# Side-chain chemistry in a minibinder against a secretion sorting domain

The starting design was a helical minibinder of 88 residues that, when modelled with its target, did not settle into any reliable position. The target was a secretion system C-terminal sorting domain-containing protein from the Bacteroidota/Chlorobiota group. All structures and binding effects described here came from computed models of the complex, not from measurements.

Target sequence: MISSKHRNNQPEIPEKFSLKQNYPNPFNPITLIQFDIPKSGMVKLYIFDVTGRMIDVLVNEELSVGTYEYSFNAGELPSGVYFYKLESDGQKITKKMVLNK

Starting binder sequence: NKLSLRERAERIKRRIRELIAKSKNPEEIERLREVLEKIAEKRYREALEELVFVHLDFGDKDLAESFREIFKMFYALAKEQEEEERRQ

Here is the predicted structure of the unmutated complex.
Amino acid sequence: MISSKHRNNQPEIPEKFSLKQNYPNPFNPITLIQFDIPKSGMVKLYIFDVTGRMIDVLVNEELSVGTYEYSFNAGELPSGVYFYKLESDGQKITKKMVLNK
Amino acid sequence: NKLSLRERAERIKRRIRELIAKSKNPEEIERLREVLEKIAEKRYREALEELVFVHLDFGDKDLAESFREIFKMFYALAKEQEEEERRQ
């Protein structure tokens, strides 16, 4: 694992499934994505480009209840709009981020 | 066969109207109508971004092939428009 921070703030149990806007945004080339998991289970976090093509999978594993932070490194990707989508327990949230190289 | 920007935009609008006709989600319908408005204003990059967002948020497996076709046509249209703007 490089640059990713996987923290579970267990004592602060989130009440709802949530996905925060990445920070920084716009970003170059690294940004942080935070989300809350209120119910243990399989979690998936995908990155898509502007044509809806999946270009990366940041998370694809079982996570316990908690708040998480993952880094995304856009590296060699061209400047532009990208999307990140969080899925867990039949729920999903999508947000948009802007890469400014 | 070579289609004009206008003809391609009309094909895209027709496909989006088909998506609207099939949708049972009022929020999805409203978002798709906003895409149509952006196309009418020739804001193709913005319209494409909104359509991708709608697909990712509402995703209907029965419509997946239609979305893929639309994305390809839309991306080409937006790129050609941007090339023409750079020539000016």

Each variant was made from the best design so far and compared with it. Mutations always refer to the binder.

## Binder helices 1 and 3

R11E, in helix 1, left predicted binding essentially unchanged. The mutation reversed a charge, which can matter greatly opposite a charged patch of a target. Here the binder could not be placed reliably with either Arg11 or Glu11, so there were no contacts to compare. The starting design was retained.

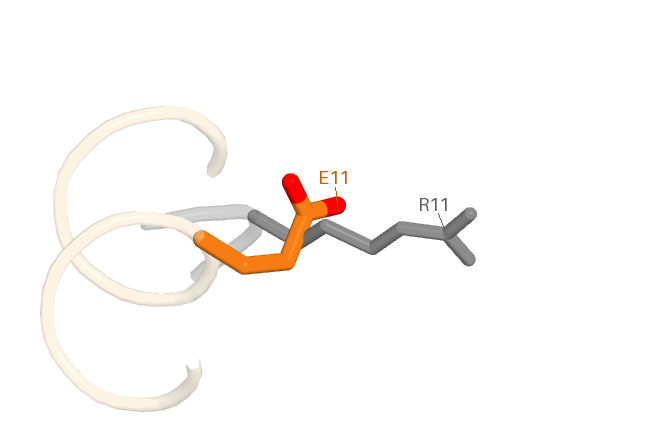
R11E, with no target residue near enough to draw; close-ups show the old side chain in gray, the new one in orange and any target residues in blue. In every panel, a dashed line is a polar contact in that particular model; a bond that most other predictions lack is treated as absent in the text.

R45Q+L48A, in helix 3, also made no appreciable difference to predicted binding. The pair removed a positive charge and shortened a hydrophobic side chain, and neither Gln45 nor Ala48 found a consistent partner on the target. With no defined interface to lose, this result said little about either position, and neither mutation was kept.

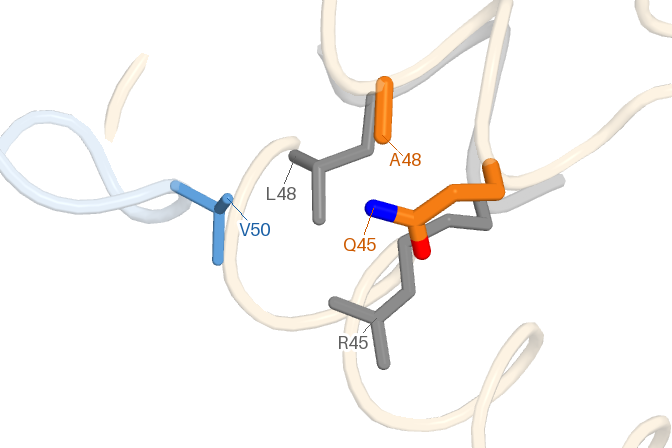
R45Q+L48A, shown with target Val50.

## The facing surfaces of helices 3 and 4

F71L, in helix 4, greatly improved predicted binding. With Phe71 the binder's placement had been uncertain, whereas Leu71 rested against Thr51 in a target loop spanning Asp49 to Gly52. Leucine preserves hydrophobic character but replaces a broad, rigid ring with a smaller, branched group, which may have let the helix settle against the loop. This variant became the best design so far.

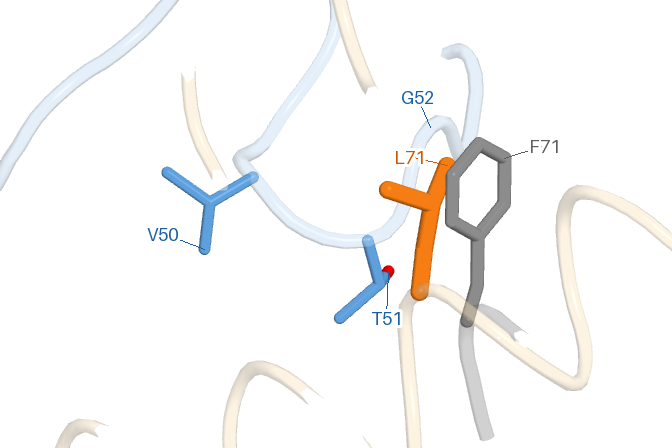
F71L beside target Val50, Thr51 and Gly52.

With L48F, in helix 3, predicted binding was greatly reduced. Leu48 had only grazed target Val50, yet with phenylalanine in its place the model no longer gave a dependable arrangement of the two proteins. A light contact does not guarantee spare room: the ring may have crowded the target loop or disturbed the binder's own packing. Leu48 stayed.

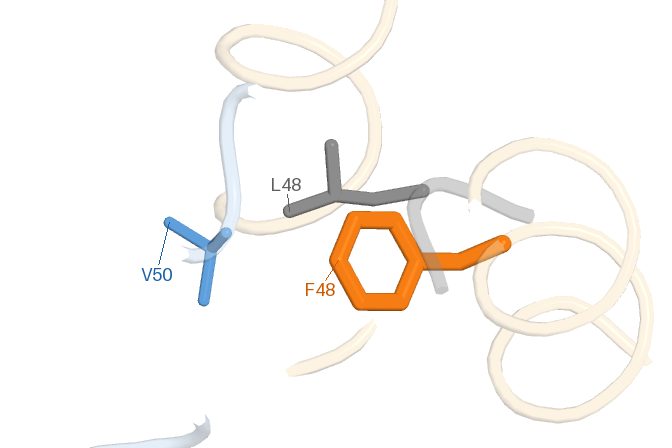
L48F and target Val50.

E49R, at the next position along helix 3, sharply reduced predicted binding. Glu49 had lain against target Phe83 and formed a salt bridge with target Lys96, both on strands. With Arg49 the binder lost its defined position. The likely cause was that a positive group now faced the lysine, turning attraction into repulsion, although arginine's extra length could also have contributed. Glu49 was retained.

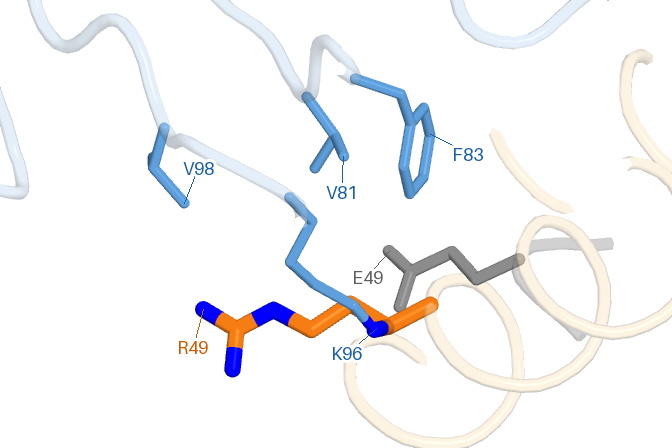
E49R with target Val81, Phe83, Lys96 and Val98.

After Y75F, in helix 4, predicted binding was about the same. Tyr75 had packed against target Val50 and Thr51, and Phe75 did likewise. Since these side chains differ only by a hydroxyl, the ring appeared to supply the contact while the hydroxyl added little. The best design so far kept its tyrosine.

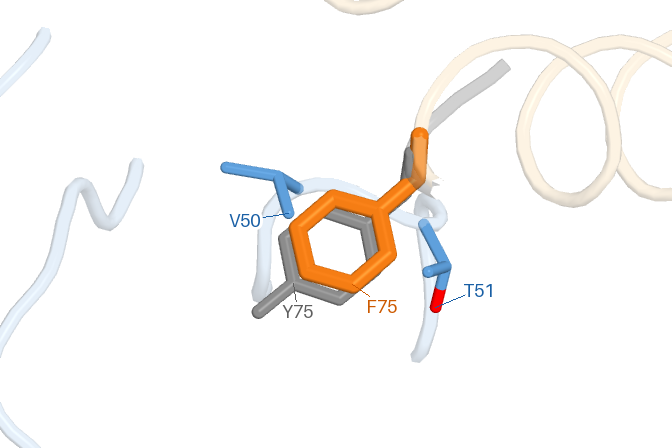
Y75F next to target Val50 and Thr51.

R45W, in helix 3, improved predicted binding. Arg45 had brushed target Val50, while Trp45 made no persistent contact with the target, so the contacts did not explain the gain. Tryptophan offers a large surface for packing, but nothing here showed the target making use of it. R45W was carried forward alongside F71L.

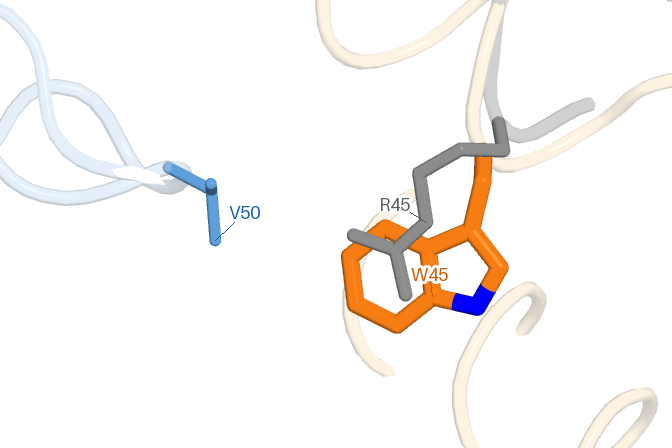
R45W, shown with target Val50.

## The end of helix 3 and the adjoining loop

G59D, in the binder loop after helix 3, improved predicted binding. Gly59 had made only glancing contact with target Lys92. Asp59 formed salt bridges with target Lys85 and Lys92, although it also came near the negatively charged target Glu87. Attraction to the lysines plausibly outweighed that repulsion, making a carboxylate a reasonable match for this mixed patch on the strands. The mutation joined the best design so far.

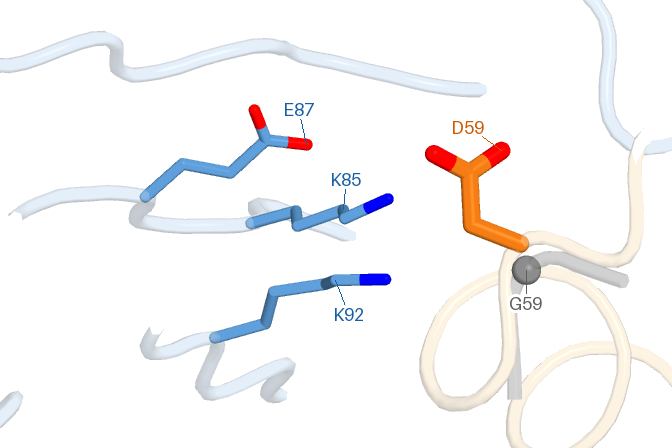
G59D among target Lys85, Glu87 and Lys92.

With D57W, near the end of helix 3, predicted binding was reduced. Asp57 had made a hydrogen bond to target Thr94, and Trp57 instead leaned on target Ile93 and Thr94. The effects spread along the helix: binder Trp45 and Leu48 gained packing against target Val50, while binder Glu49 lost its packing on target Phe83 and binder Phe53 lost its contact with target Lys95. The bulky ring seemed to have shifted the helix, and the new hydrophobic contacts apparently did not repay what was lost. Asp57 stayed.

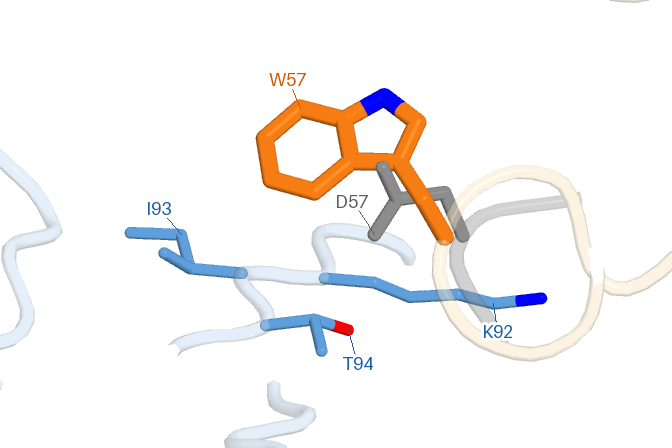
D57W beside target Lys92, Ile93 and Thr94.

K13E+H55F, in helices 1 and 3 respectively, improved predicted binding. Position 13 had no lasting contact with the target as either lysine or glutamate. His55 had scarcely reached target Gly52, whereas Phe55 packed against it. Glycine has no side chain and leaves its backbone open to a flat ring, which made H55F the more obvious explanation, but the mutations were not tested separately and neither could be given the credit. Both were carried forward, even though binder Asp59 lost its salt bridge to target Lys85.

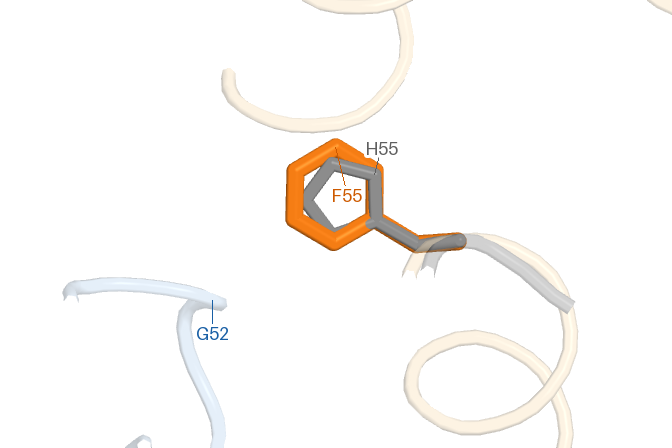
H55F with target Gly52.

F58D, at the end of helix 3, reduced predicted binding. Both Phe58 and Asp58 only skimmed target Lys92, so the informative changes lay next door. Binder Asp57 exchanged its hydrogen bond to target Thr94 for a backbone hydrogen bond with target Lys92, and binder Asp59 moved away from target Glu87. Relief of that repulsion was evidently not enough. Phe58 may have helped hold this end of the helix in shape, and it was retained.

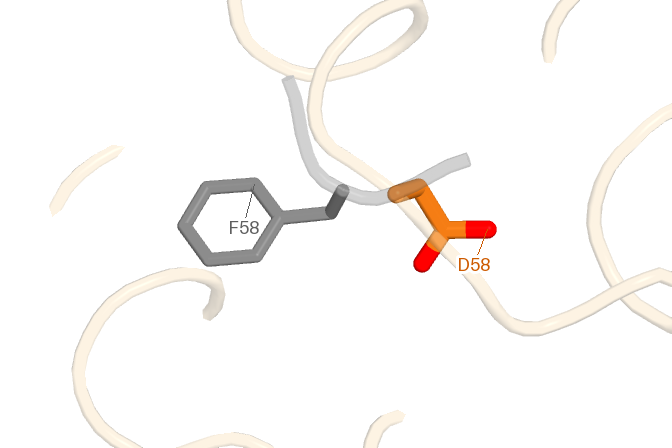
F58D, with no target residue close enough to be shown.

## Across the target's loop and strands

K72R, in helix 4, left predicted binding effectively unchanged. Lysine and arginine both carry a positive charge on a long, flexible stem, and each lay against target Thr51. Binder Asp59 regained its salt bridge to target Lys85. That bridge had now disappeared in an improved variant and returned in a neutral one, suggesting that it counted for little. Lys72 remained.

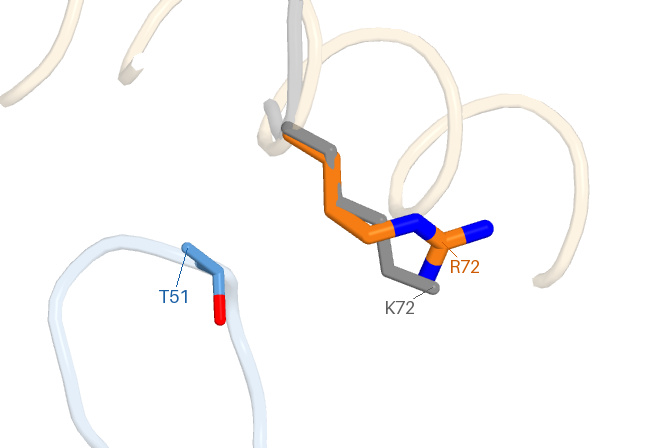
K72R next to target Thr51.

With F53D+L71Q, in helices 3 and 4, predicted binding was greatly reduced. Phe53 had covered a strand surface formed by target Phe83, Thr94, Lys95 and Lys96, while Leu71 had met target Thr51. After both became polar, the binder could no longer be placed with confidence. An aromatic ring can pack against another ring and against the hydrocarbon stems of lysines, a role that a short, charged aspartate fills poorly. This variant alone could not divide the loss between its mutations, and both were discarded.

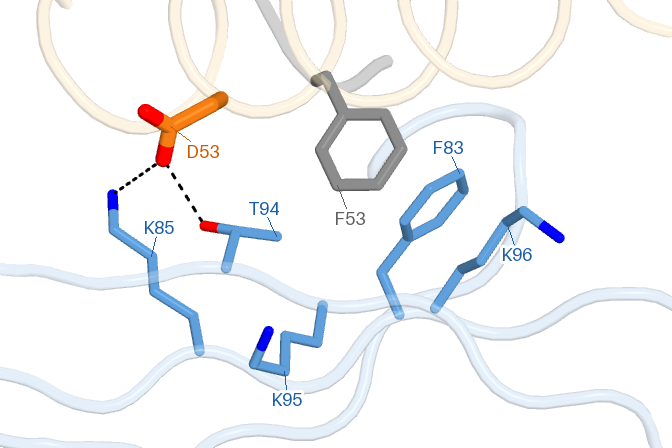
F53D with target Phe83, Lys85, Thr94, Lys95 and Lys96.

F58I, at the end of helix 3, reduced predicted binding. Ile58 kept the marginal contact that Phe58 had with target Lys92. As with F58D, binder Asp57 traded its hydrogen bond to target Thr94 for a backbone one with target Lys92, and binder Asp59 drew away from target Glu87. In addition, binder Leu56 lost its packing on target Thr94, while binder Arg68 gained contact with target Gly52.

A charged and a hydrophobic replacement had thus caused similar rearrangements. The inference was that the size or shape of Phe58, beyond simple hydrophobicity, helped position its neighbours. It was again retained.

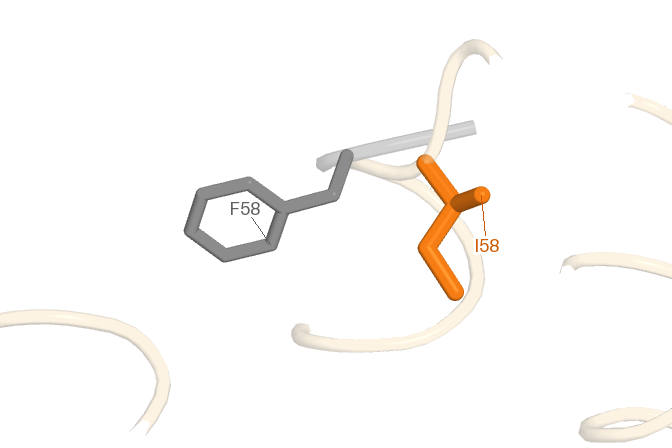
F58I, with no target residue within drawing distance.

L71Q alone, in helix 4, reduced predicted binding. Gln71 packed against target Thr51 as Leu71 had, and even added a hydrogen bond to its backbone. However, binder Val52 moved from target Val50 to Thr51, and binder Asp59 lost its salt bridge with target Lys92. The new bond probably failed to cover these changes and the cost of taking an amide out of water, and Leu71 stayed.

Because F53D+L71Q had done more harm to the same parent design, the comparison suggested that losing Phe53 carried a cost of its own.

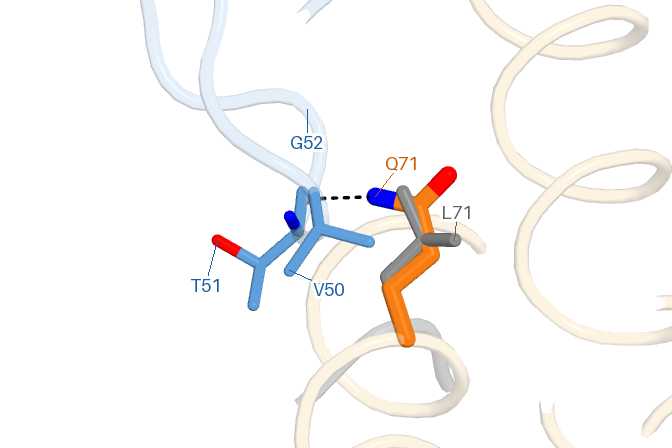
L71Q beside target Val50, Thr51 and Gly52.

After L48Y, in helix 3, predicted binding was reduced. Where Leu48 had lightly touched target Val50, Tyr48 packed against it and made a hydrogen bond to its backbone. Further along the helix, however, packing was lost between binder Glu49 and target Phe83, binder Val52 and target Val50, and binder Phe53 and target Lys96. Together with L48F, this suggested that an aromatic ring here displaced helix 3, gaining a local contact at its neighbours' expense. The mutation was dropped.

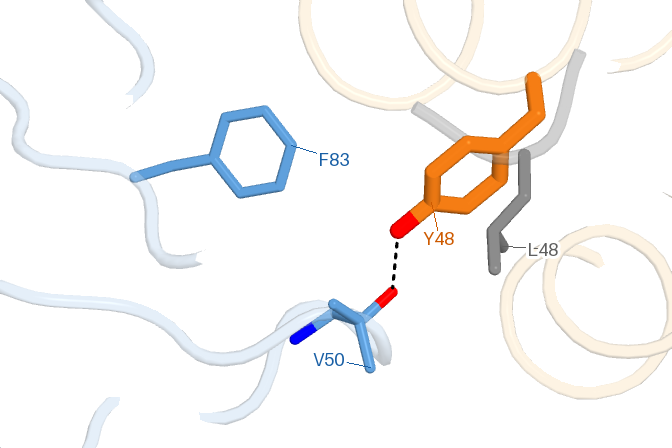
L48Y with target Val50 and Phe83.

L48K+F55Y, both in helix 3, strongly reduced predicted binding. Lys48, like leucine, only grazed target Val50, and Tyr55 kept just a trace of the contact Phe55 had made with target Gly52. Binder Glu49 and Val52 lost their packing on target Phe83 and Val50, respectively. A new hydrogen bond from binder Arg68 to the backbone of target Thr51 did not compensate, nor did the separation of binder Asp59 from target Glu87. Added polarity at either position may have loosened the packing, but their shares could not be separated. Neither mutation was kept.

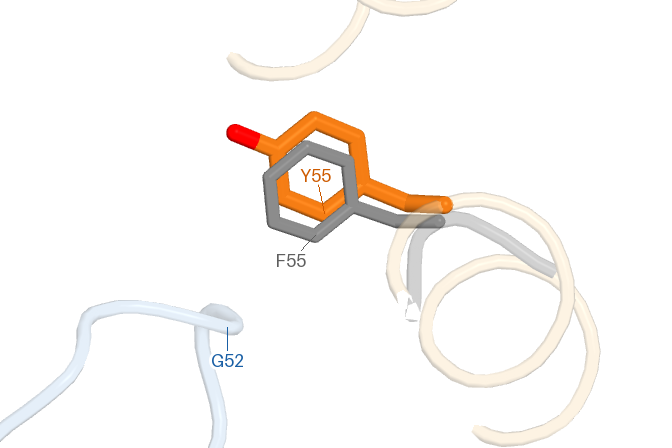
F55Y, shown with target Gly52.

## The assembled interface

The best design overall carried K13E+R45W+H55F+G59D+F71L. Its predicted binding was greatly improved over the starting design, and its interface was modelled with confidence.

Final binder sequence: NKLSLRERAERIERRIRELIAKSKNPEEIERLREVLEKIAEKRYWEALEELVFVFLDFDDKDLAESFREILKMFYALAKEQEEEERRQ

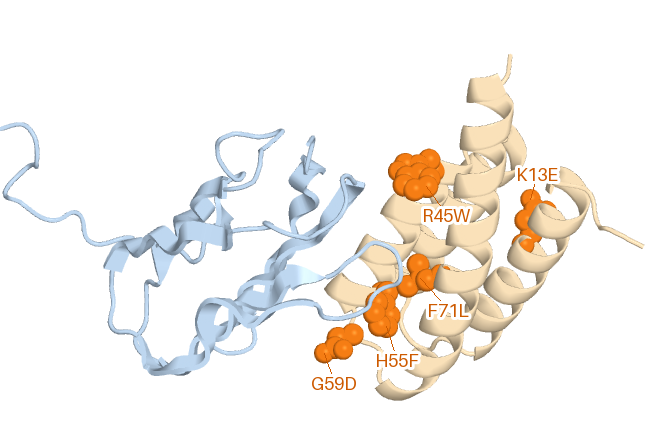
The whole final complex, with the target in pale blue, the binder in pale orange and the side chains that differ from the start as orange spheres.

On the target's strands, the predictions favored a hydrophobic face of helix 3 centred on target Phe83. Binder Val52 spanned target Val50 and Phe83, and the aromatic Phe53 covered target Phe83 and Thr94 through Lys96. The aliphatic binder Leu56 met target Phe48, Phe83 and Thr94 and made a backbone hydrogen bond with target Lys85, although neither it nor Val52 was varied. Acidic side chains were favored around this patch: Glu49 paired with target Lys96 while resting on target Val81 and Phe83, Asp57 hydrogen-bonded to target Thr94, and Asp59 paired with target Lys92.

At the target loop, the predictions favored nonpolar packing of the appropriate size. Leucine at binder position 71, against target Thr51, was preferred to both phenylalanine and glutamine, and binder Phe55 lay over target Gly52. Binder position 72 accepted lysine or arginine, and position 75 accepted tyrosine or phenylalanine. Binder Trp45, Leu48 and Phe58 were preferred despite making little or no direct contact.

The predictions disfavored a positive charge at binder position 49, aromatic bulk at 48 or 57, polar replacements at 53 and 71, and loss of the ring at 58. A new local contact was generally not worth having when it loosened the existing contacts between helix 3 and the target.